# Engineering a nanobody against a sulfur carrier protein

The target is the molybdopterin synthase sulfur carrier subunit from Pseudomonadota: MVKILFFGDLVDTLGMASDEIELQPDVTDVERLLFVLSRRGEMWKKMLLGNPKLSVTVNKQFAEKSSAVKDGDEIALVGFAVA

The starting binder is a nanobody (VHH): EVQLVESGGGLVQPGGSLRLSCAASGRTSGLIMMAWYRQAPGKGRELVAGIVSGSLTAYADSVKGRFTISRDNAKNTLYLQMNSLRPEDTAVYYCVAIDYSSSHFNWNREEYYDYWGQGTLVTVSS

The predicted pose of the binder on its target:
């Protein structure tokens, strides 16, 4: 299980402040996690894929989309709407 | 239109502590993030700590557990409490900020920070 926290415009645009999901074996980095989440709907895709105003932490440490994720991690997604 | 002014730098022995301050003025209501960058002699700039919208904090691995970032919204002041200082922490420390109107938000890219302070020197030496 990983815990996901949403900040910036994501709370209002995605409709939740937090989530907890089970990691499938092939979800080993942030980029793959974002892809999984994006399948929830068009707003998820818009805000999480290709958004130049999205950044991430893993366990309160600055991270990149290539950063590893593992069971027990806390992931914060900070995103803002693009005009 | 936003000015950032750092203070609190100085000479400190290894194991010591310093608290940096950054006073923000001007049209600060649009700032979505404030952070500290540092540049050691002969090196590039690196992100040290950041705070987003006054609540989410994050740190570089090299300072996690030793440094604490905080913000006093009433005073428009960002702080960096630096404990257990080591010689490798010697650097000029810059207060930086990102505005909501920026076309990009990626805290790992120094070119995306809209505002930079003048820097304050921290020297950790015995």
């Amino acid at each position: 299980m990983v815990k996901i926290l949403f900040f910036g415009d994501l709370v209002d645009t995605l409709g939740m402040a937090s989530d907890e999901i089970e990691l499938q074996p092939d979800v080993t980095d942030v980029e793959r996690l974002l892809f999984v989440l994006s399948r929830r709907g068009e707003m998820w895709k818009k805000m999480l894929l290709g958004n130049p105003k999205l950044s991430v932490t893993v366990n309160k440490q600055f991270a990149e989309k290539s950063s590893a994720v593992k069971d027990g991690d806390e992931i914060a997604l900070v995103g803002f709407a693009v005009a | 239109e936003v000015q950032l002014v750092e203070s609190g730098g100085g000479l400190v022995q290894p194991g010591g502590s310093l608290r940096l301050s950054c006073a923000a003025s001007g049209r600060t209501s649009g700032l979505i993030m404030m952070a500290w960058y540092r540049q050691a002699p002969g090196k590039g700039r690196e992100l040290v700590a950041g705070i987003v919208s006054g609540s989410l904090t994050a740190y570089a691995d090299s300072v996690k557990g030793r440094f604490t970032i905080s913000r006093d919204n009433a005073k428009n002041t960002l702080y960096l409490q630096m404990n257990s200082l080591r010689p490798e922490d010697t650097a000029v420390y810059y207060c930086v900020a990102i505005d909501y109107s920026s076309s990009h938000f990626n805290w790992n890219r120094e070119e995306y920070y809209d505002y930079w302070g003048q820097g304050t020197l921290v020297t950790v030496s015995s």

The site spans target strands and loops, with exposed hydrophobic side chains at Phe7, Phe62, Val78 and Phe80. The nanobody's CDR3 loop lays Phe105 and Trp107 across this surface, while CDR2 pairs its backbone with target Lys60 and Phe62. CDR1 and the framework add further contacts.

Numbering runs sequentially along each chain, not by an antibody scheme, and residues belong to the binder unless marked as the target's. Nothing was measured in a laboratory: every structure and effect here is computed. Each variant is made from, and compared with, the running best, initially the starting nanobody.

## CDR3 and the surface around target Phe80

The complex formed with I32V/F105W is likely looser than with the running best. Val32 still rests against target Phe80. Trp105 keeps most of the phenylalanine's contacts but loses both the packing and the backbone hydrogen bond with target Ser55, and Trp107 loses its bond to the backbone of target Val56. The larger ring may unsettle the loop, although I32V could contribute.

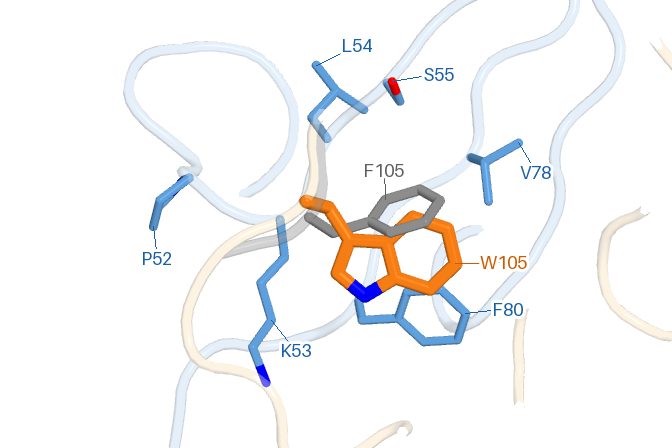
F105W beside target Lys53, Ser55, Val78 and Phe80, with the old side chain gray, the new one orange and target residues blue. Each close-up shows one of several predicted models, with close polar atoms joined by dashes; a bond that most other predictions lack is treated as absent in the text.

With A58V/Y100M/F105Y, the binder is predicted to bind far less tightly. No reliable pose emerges, so only the old contacts offer clues. Valine adds bulk where Ala58 meets target Phe62, methionine cannot reproduce the hydrogen bond from Tyr100 to target Asp9, and Tyr105 brings a hydroxyl to a largely nonpolar contact.

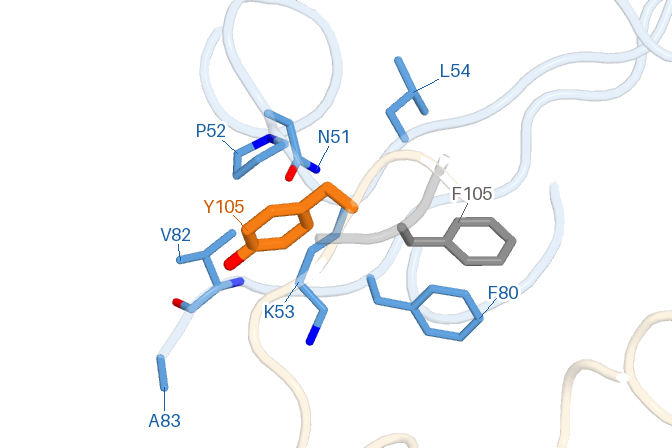
F105Y, overlaid on the earlier pose, near target Pro52, Lys53 and Phe80.

M33P/Y100R/S102N leaves the nanobody a weaker binder in the prediction. Arg100 forms a salt bridge with target Asp9, and Asn102 preserves the backbone hydrogen bond to target Lys53. Pro33, however, gives up the methionine's contact with target Phe62, and backbone hydrogen bonds disappear at Tyr59, Phe105 and Trp107. Proline, which constrains the backbone and lacks an amide hydrogen, is a plausible cause.

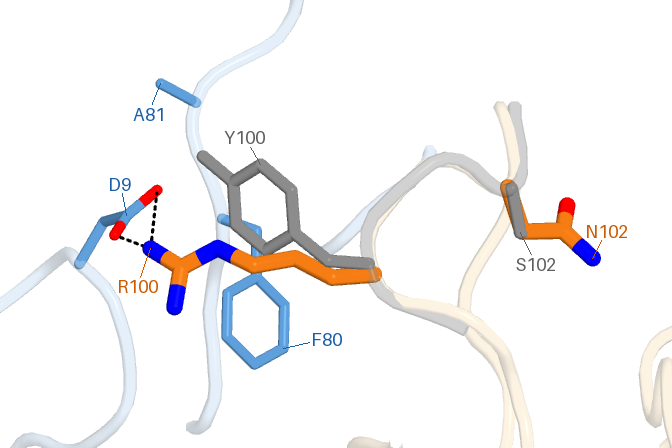
Y100R/S102N with target Asp9, Phe80 and Ala81.

For L56V/A58L/H104W, the computed verdict is a large loss. In the running best, Leu56 lies against target Phe7 and Ala76, Ala58 against target Phe62, and His104 against target Pro52. Shortening the first side chain while enlarging the others may spoil the fit, but the variant cannot be placed reliably enough to tell.

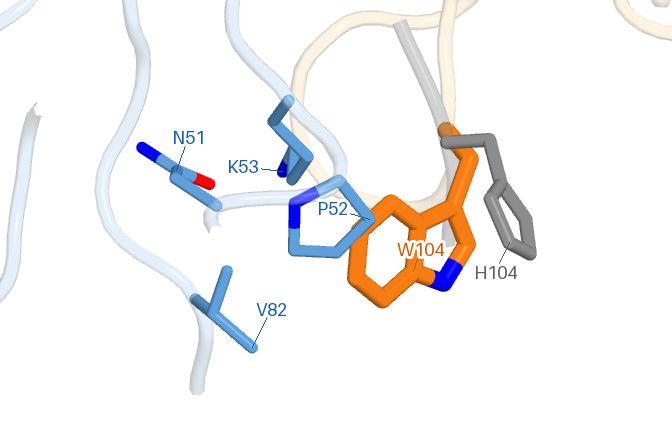
H104W, overlaid on the earlier pose, near target Asn51, Pro52 and Lys53.

## The backbone pairing at CDR2

As a result of M33I/Y59N/N108V, much of the predicted affinity is lost. The mutations all surround one target loop: Met33 contacts target Phe62, Tyr59 pairs with the backbone there, and Asn108 bonds to the backbone of target Ala63. With no dependable pose for the variant, their effects cannot be separated.

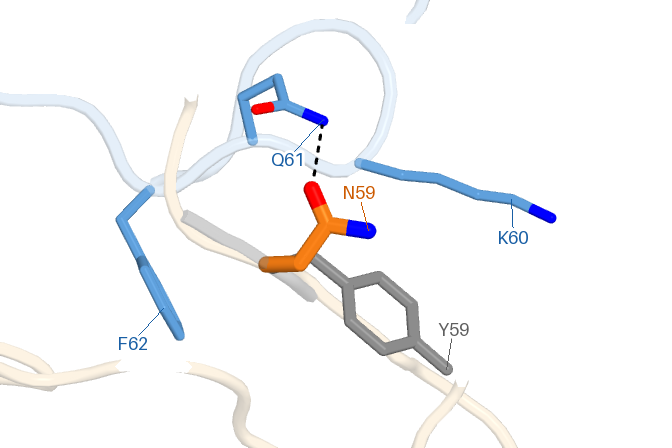
Y59N beside target Lys60, Gln61 and Phe62.

Y59T/N106H is predicted to impair binding severely. The pose shifts, and Thr59 only grazes the target loop with which Tyr59 pairs. Asp61 and Lys64 lose their holds on target Gln61 and Asn59, and Phe105 its bond to target Ser55, while position 106 remains peripheral. Although the pairing at 59 uses backbone atoms, an aromatic side chain may help hold those atoms in place.

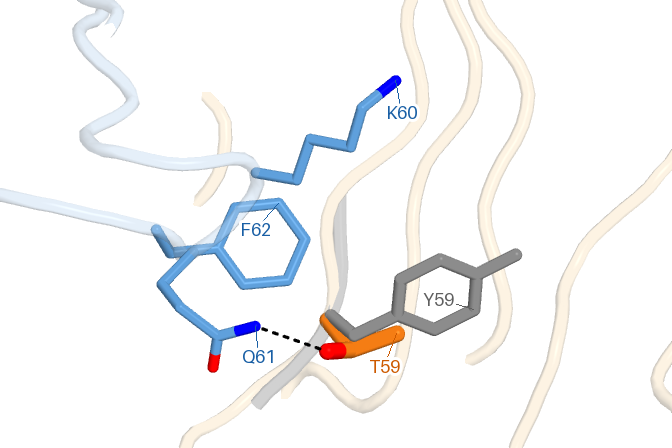
Y59T beside target Lys60, Gln61 and Phe62.

## The hydrophobic center

The complex bearing Y100L/F105D is likely far looser than that of the running best, and its geometry is uncertain. Leucine cannot make the tyrosine's hydrogen bond to target Asp9. Aspartate replaces a ring lying on target Val78 and Phe80 with a short, charged group that is probably costly to bury.

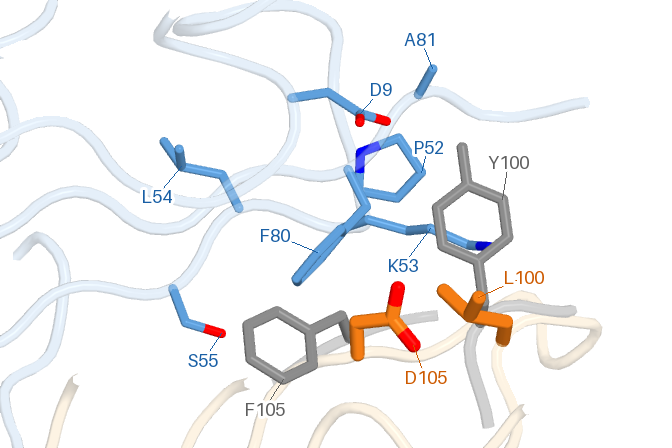
Y100L/F105D with target Asp9, Lys53, Ser55 and Phe80.

With A58F/H104V, the binder is expected to hold the target much less tightly. No trustworthy pose is found. A phenyl ring may not fit where the Ala58 methyl group meets target Phe62, and valine may not reproduce the histidine's contact with target Pro52.

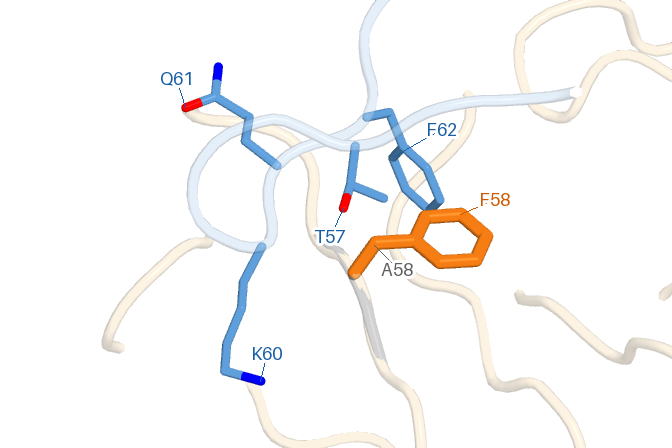
A58F, overlaid on the earlier pose, near target Thr57, Lys60, Gln61 and Phe62.

F105W/W107I leaves a far weaker predicted binder, with no settled pose. In the running best, Trp107 spans target Ser55, Val56, Thr57, Phe62 and Val78 and bonds to the target backbone. Isoleucine has neither that breadth nor a side-chain hydrogen bond donor. The milder loss with I32V/F105W suggests that removing Trp107 adds substantial damage.

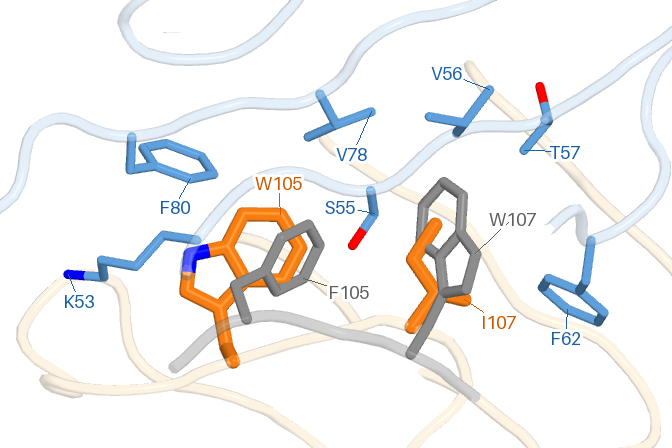
F105W/W107I with target Ser55, Val56, Thr57, Phe62, Val78 and Phe80.

For I32M/F105D, the predicted verdict is a heavy loss. Both original residues contact target Phe80, and the new contacts cannot be assigned. Methionine at least remains hydrophobic, so the aspartate is the likelier cause.

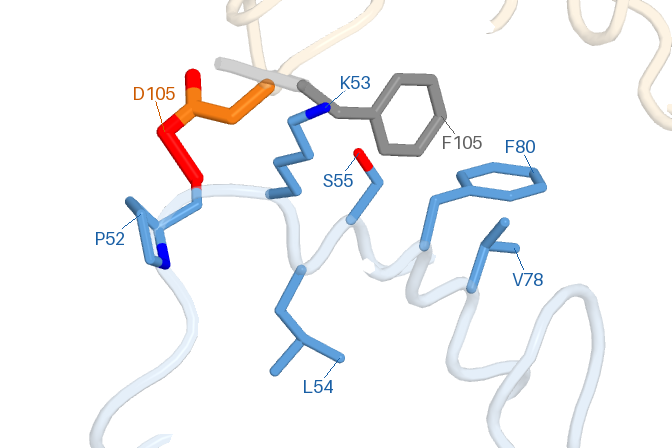
F105D near target Lys53, Ser55, Val78 and Phe80.

As a result of V52Y/L56I/F105Y, computed affinity falls sharply. The pose is again unresolved. Tyr52 may crowd target Val78, Ile56 changes the shape presented to target Phe7 and Ala76, and Tyr105 adds a hydroxyl that may lack a partner. The starting nanobody remains the running best.

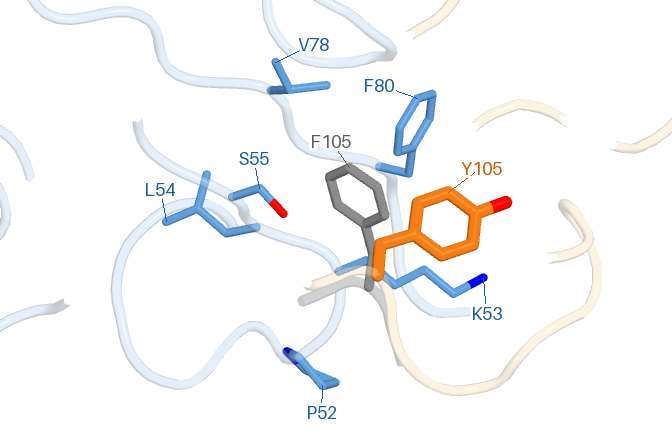
F105Y near target Lys53, Ser55, Val78 and Phe80.

## The flanks of CDR3

Y100R/N108F is predicted to improve binding, and this variant becomes the running best. Arg100 turns the hydrogen bond with target Asp9 into a salt bridge while still touching target Phe80. Phe108 trades a bond to the backbone of target Ala63 for packing against target Phe62, Ala63 and Glu64. Together these seem to outweigh the loss of the Trp107 backbone bond to target Ser55. Y100R also appears in an earlier losing variant, so the salt bridge does not guarantee a gain.

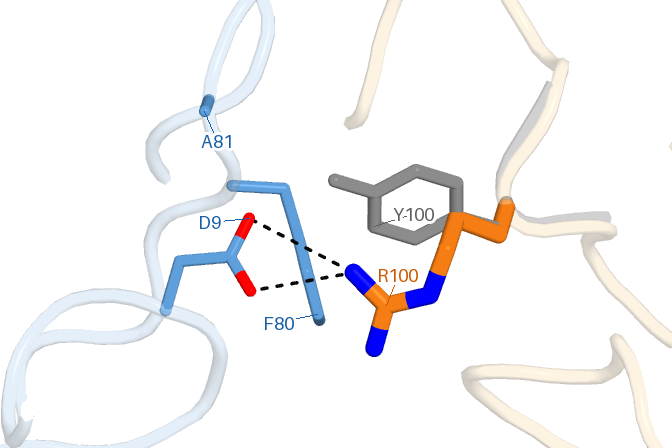
Y100R with target Asp9, Phe80 and Ala81.

The complex formed with T57S/A58L/R100I is likely much looser than with the new running best. It has no reliable pose, but isoleucine cannot form the salt bridge to target Asp9, and leucine again enlarges position 58. Thr57 only brushes target Lys60, so its replacement may matter less. The variant is discarded.

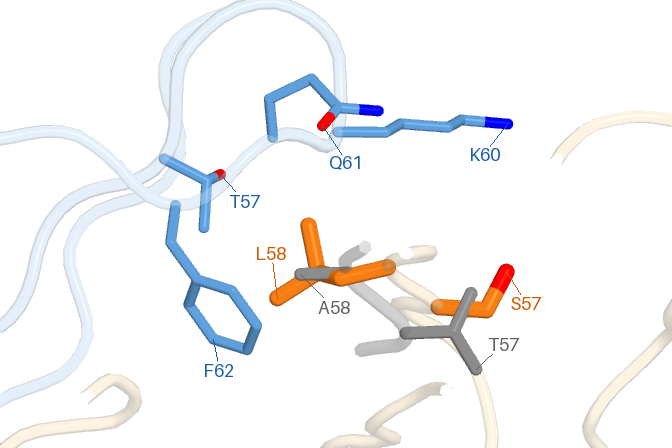
T57S/A58L beside target Thr57, Lys60, Gln61 and Phe62.

## CDR2 between target Phe7 and Phe62

With S55E/T57E/S103P, the binder is predicted to bind more tightly, and all three mutations are carried forward. Glu55 packs against target Phe7, which serine scarcely reaches, presumably using its longer aliphatic stem. Glu57 remains at the fringe of target Lys60 with no salt bridge, and Pro103 makes little contact. Proline might stiffen CDR3, but the contacts explain this gain only in part.

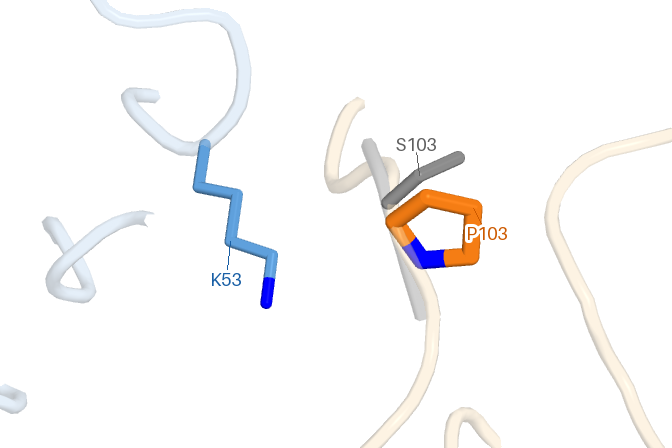
S103P beside target Lys53.

G50A/A58I leaves the nanobody a weaker binder by prediction and is not kept. Both residues gain contacts: Ala50 with target Phe62, and Ile58 with target Thr57 and Gln61. Yet Met33, Val52 and Leu56 lose their packing on target Phe62, Val78 and Ala76, respectively. Extra bulk here seems to prop the surrounding surfaces apart.

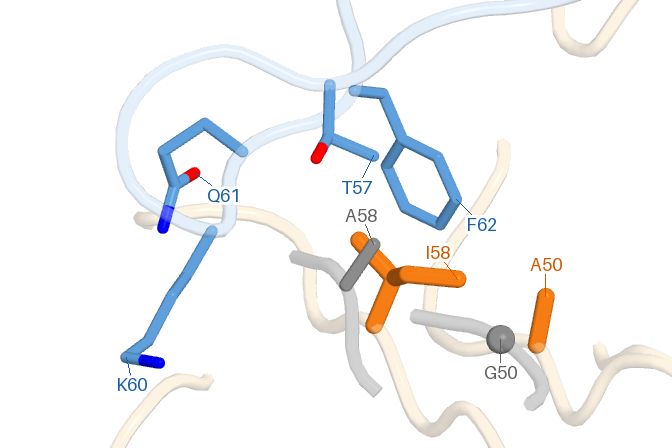
G50A/A58I beside target Thr57, Lys60, Gln61 and Phe62.

For L31F/S53L/Y59F, the computed verdict is a gain, giving a new running best. Leu53 bridges target Phe7 and Phe80, where serine makes only glancing contact. Phe59 preserves the backbone pairing, which therefore does not need the tyrosine hydroxyl, and position 31 has no persistent target contact before or after. The new hydrophobic packing plausibly offsets the hydrogen bonds that Phe105 and Trp107 lose to target Pro52 and Val56.

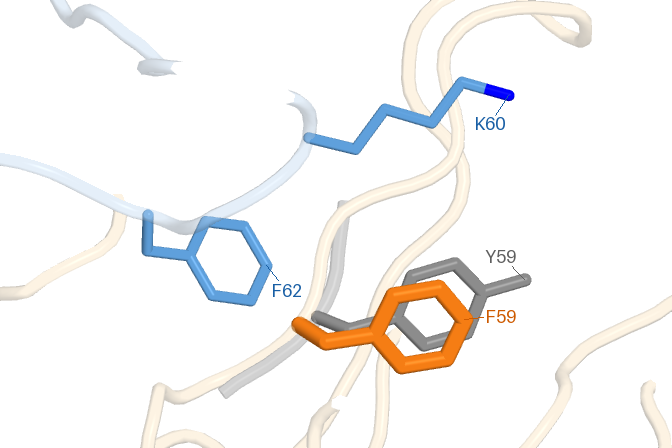
Y59F beside target Lys60 and Phe62.

## The whole interface

The overall best design carries L31F/S53L/S55E/T57E/Y59F/Y100R/S103P/N108F. It has a confidently modelled interface and is predicted to bind far better than the starting nanobody.

Its sequence is: EVQLVESGGGLVQPGGSLRLSCAASGRTSGFIMMAWYRQAPGKGRELVAGIVLGELEAFADSVKGRFTISRDNAKNTLYLQMNSLRPEDTAVYYCVAIDRSSPHFNWFREEYYDYWGQGTLVTVSS

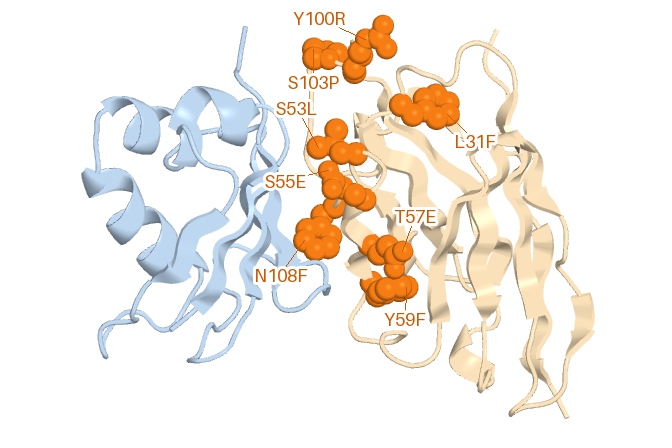
The final complex, with the target pale blue, the binder pale orange and side chains that differ from the start as orange spheres.

The predictions favor close-fitting hydrophobic cover for target Phe7, Phe62, Val78 and Phe80. Phe105 and Trp107 form the center, while Met33, Leu47, Ala58 and Phe108 surround target Phe62. Leu53, Glu55 and Leu56 cover target Phe7, and Ile32 and Val52 meet target Phe80 and Val78. An aromatic residue at 59 appears to support the backbone pairing. Arginine at 100 can complement target Asp9, although that salt bridge is not among the final model's clear contacts.

The predictions disfavor enlarging Ala58, replacing Phe105 even with another aromatic residue, removing the rings at 59 or 107, and putting proline or isoleucine at 33. Because every variant combines mutations, these preferences are inferences. The common thread in the predicted gains is to keep the central side chains and add packing at the rim, as at positions 53, 55 and 108.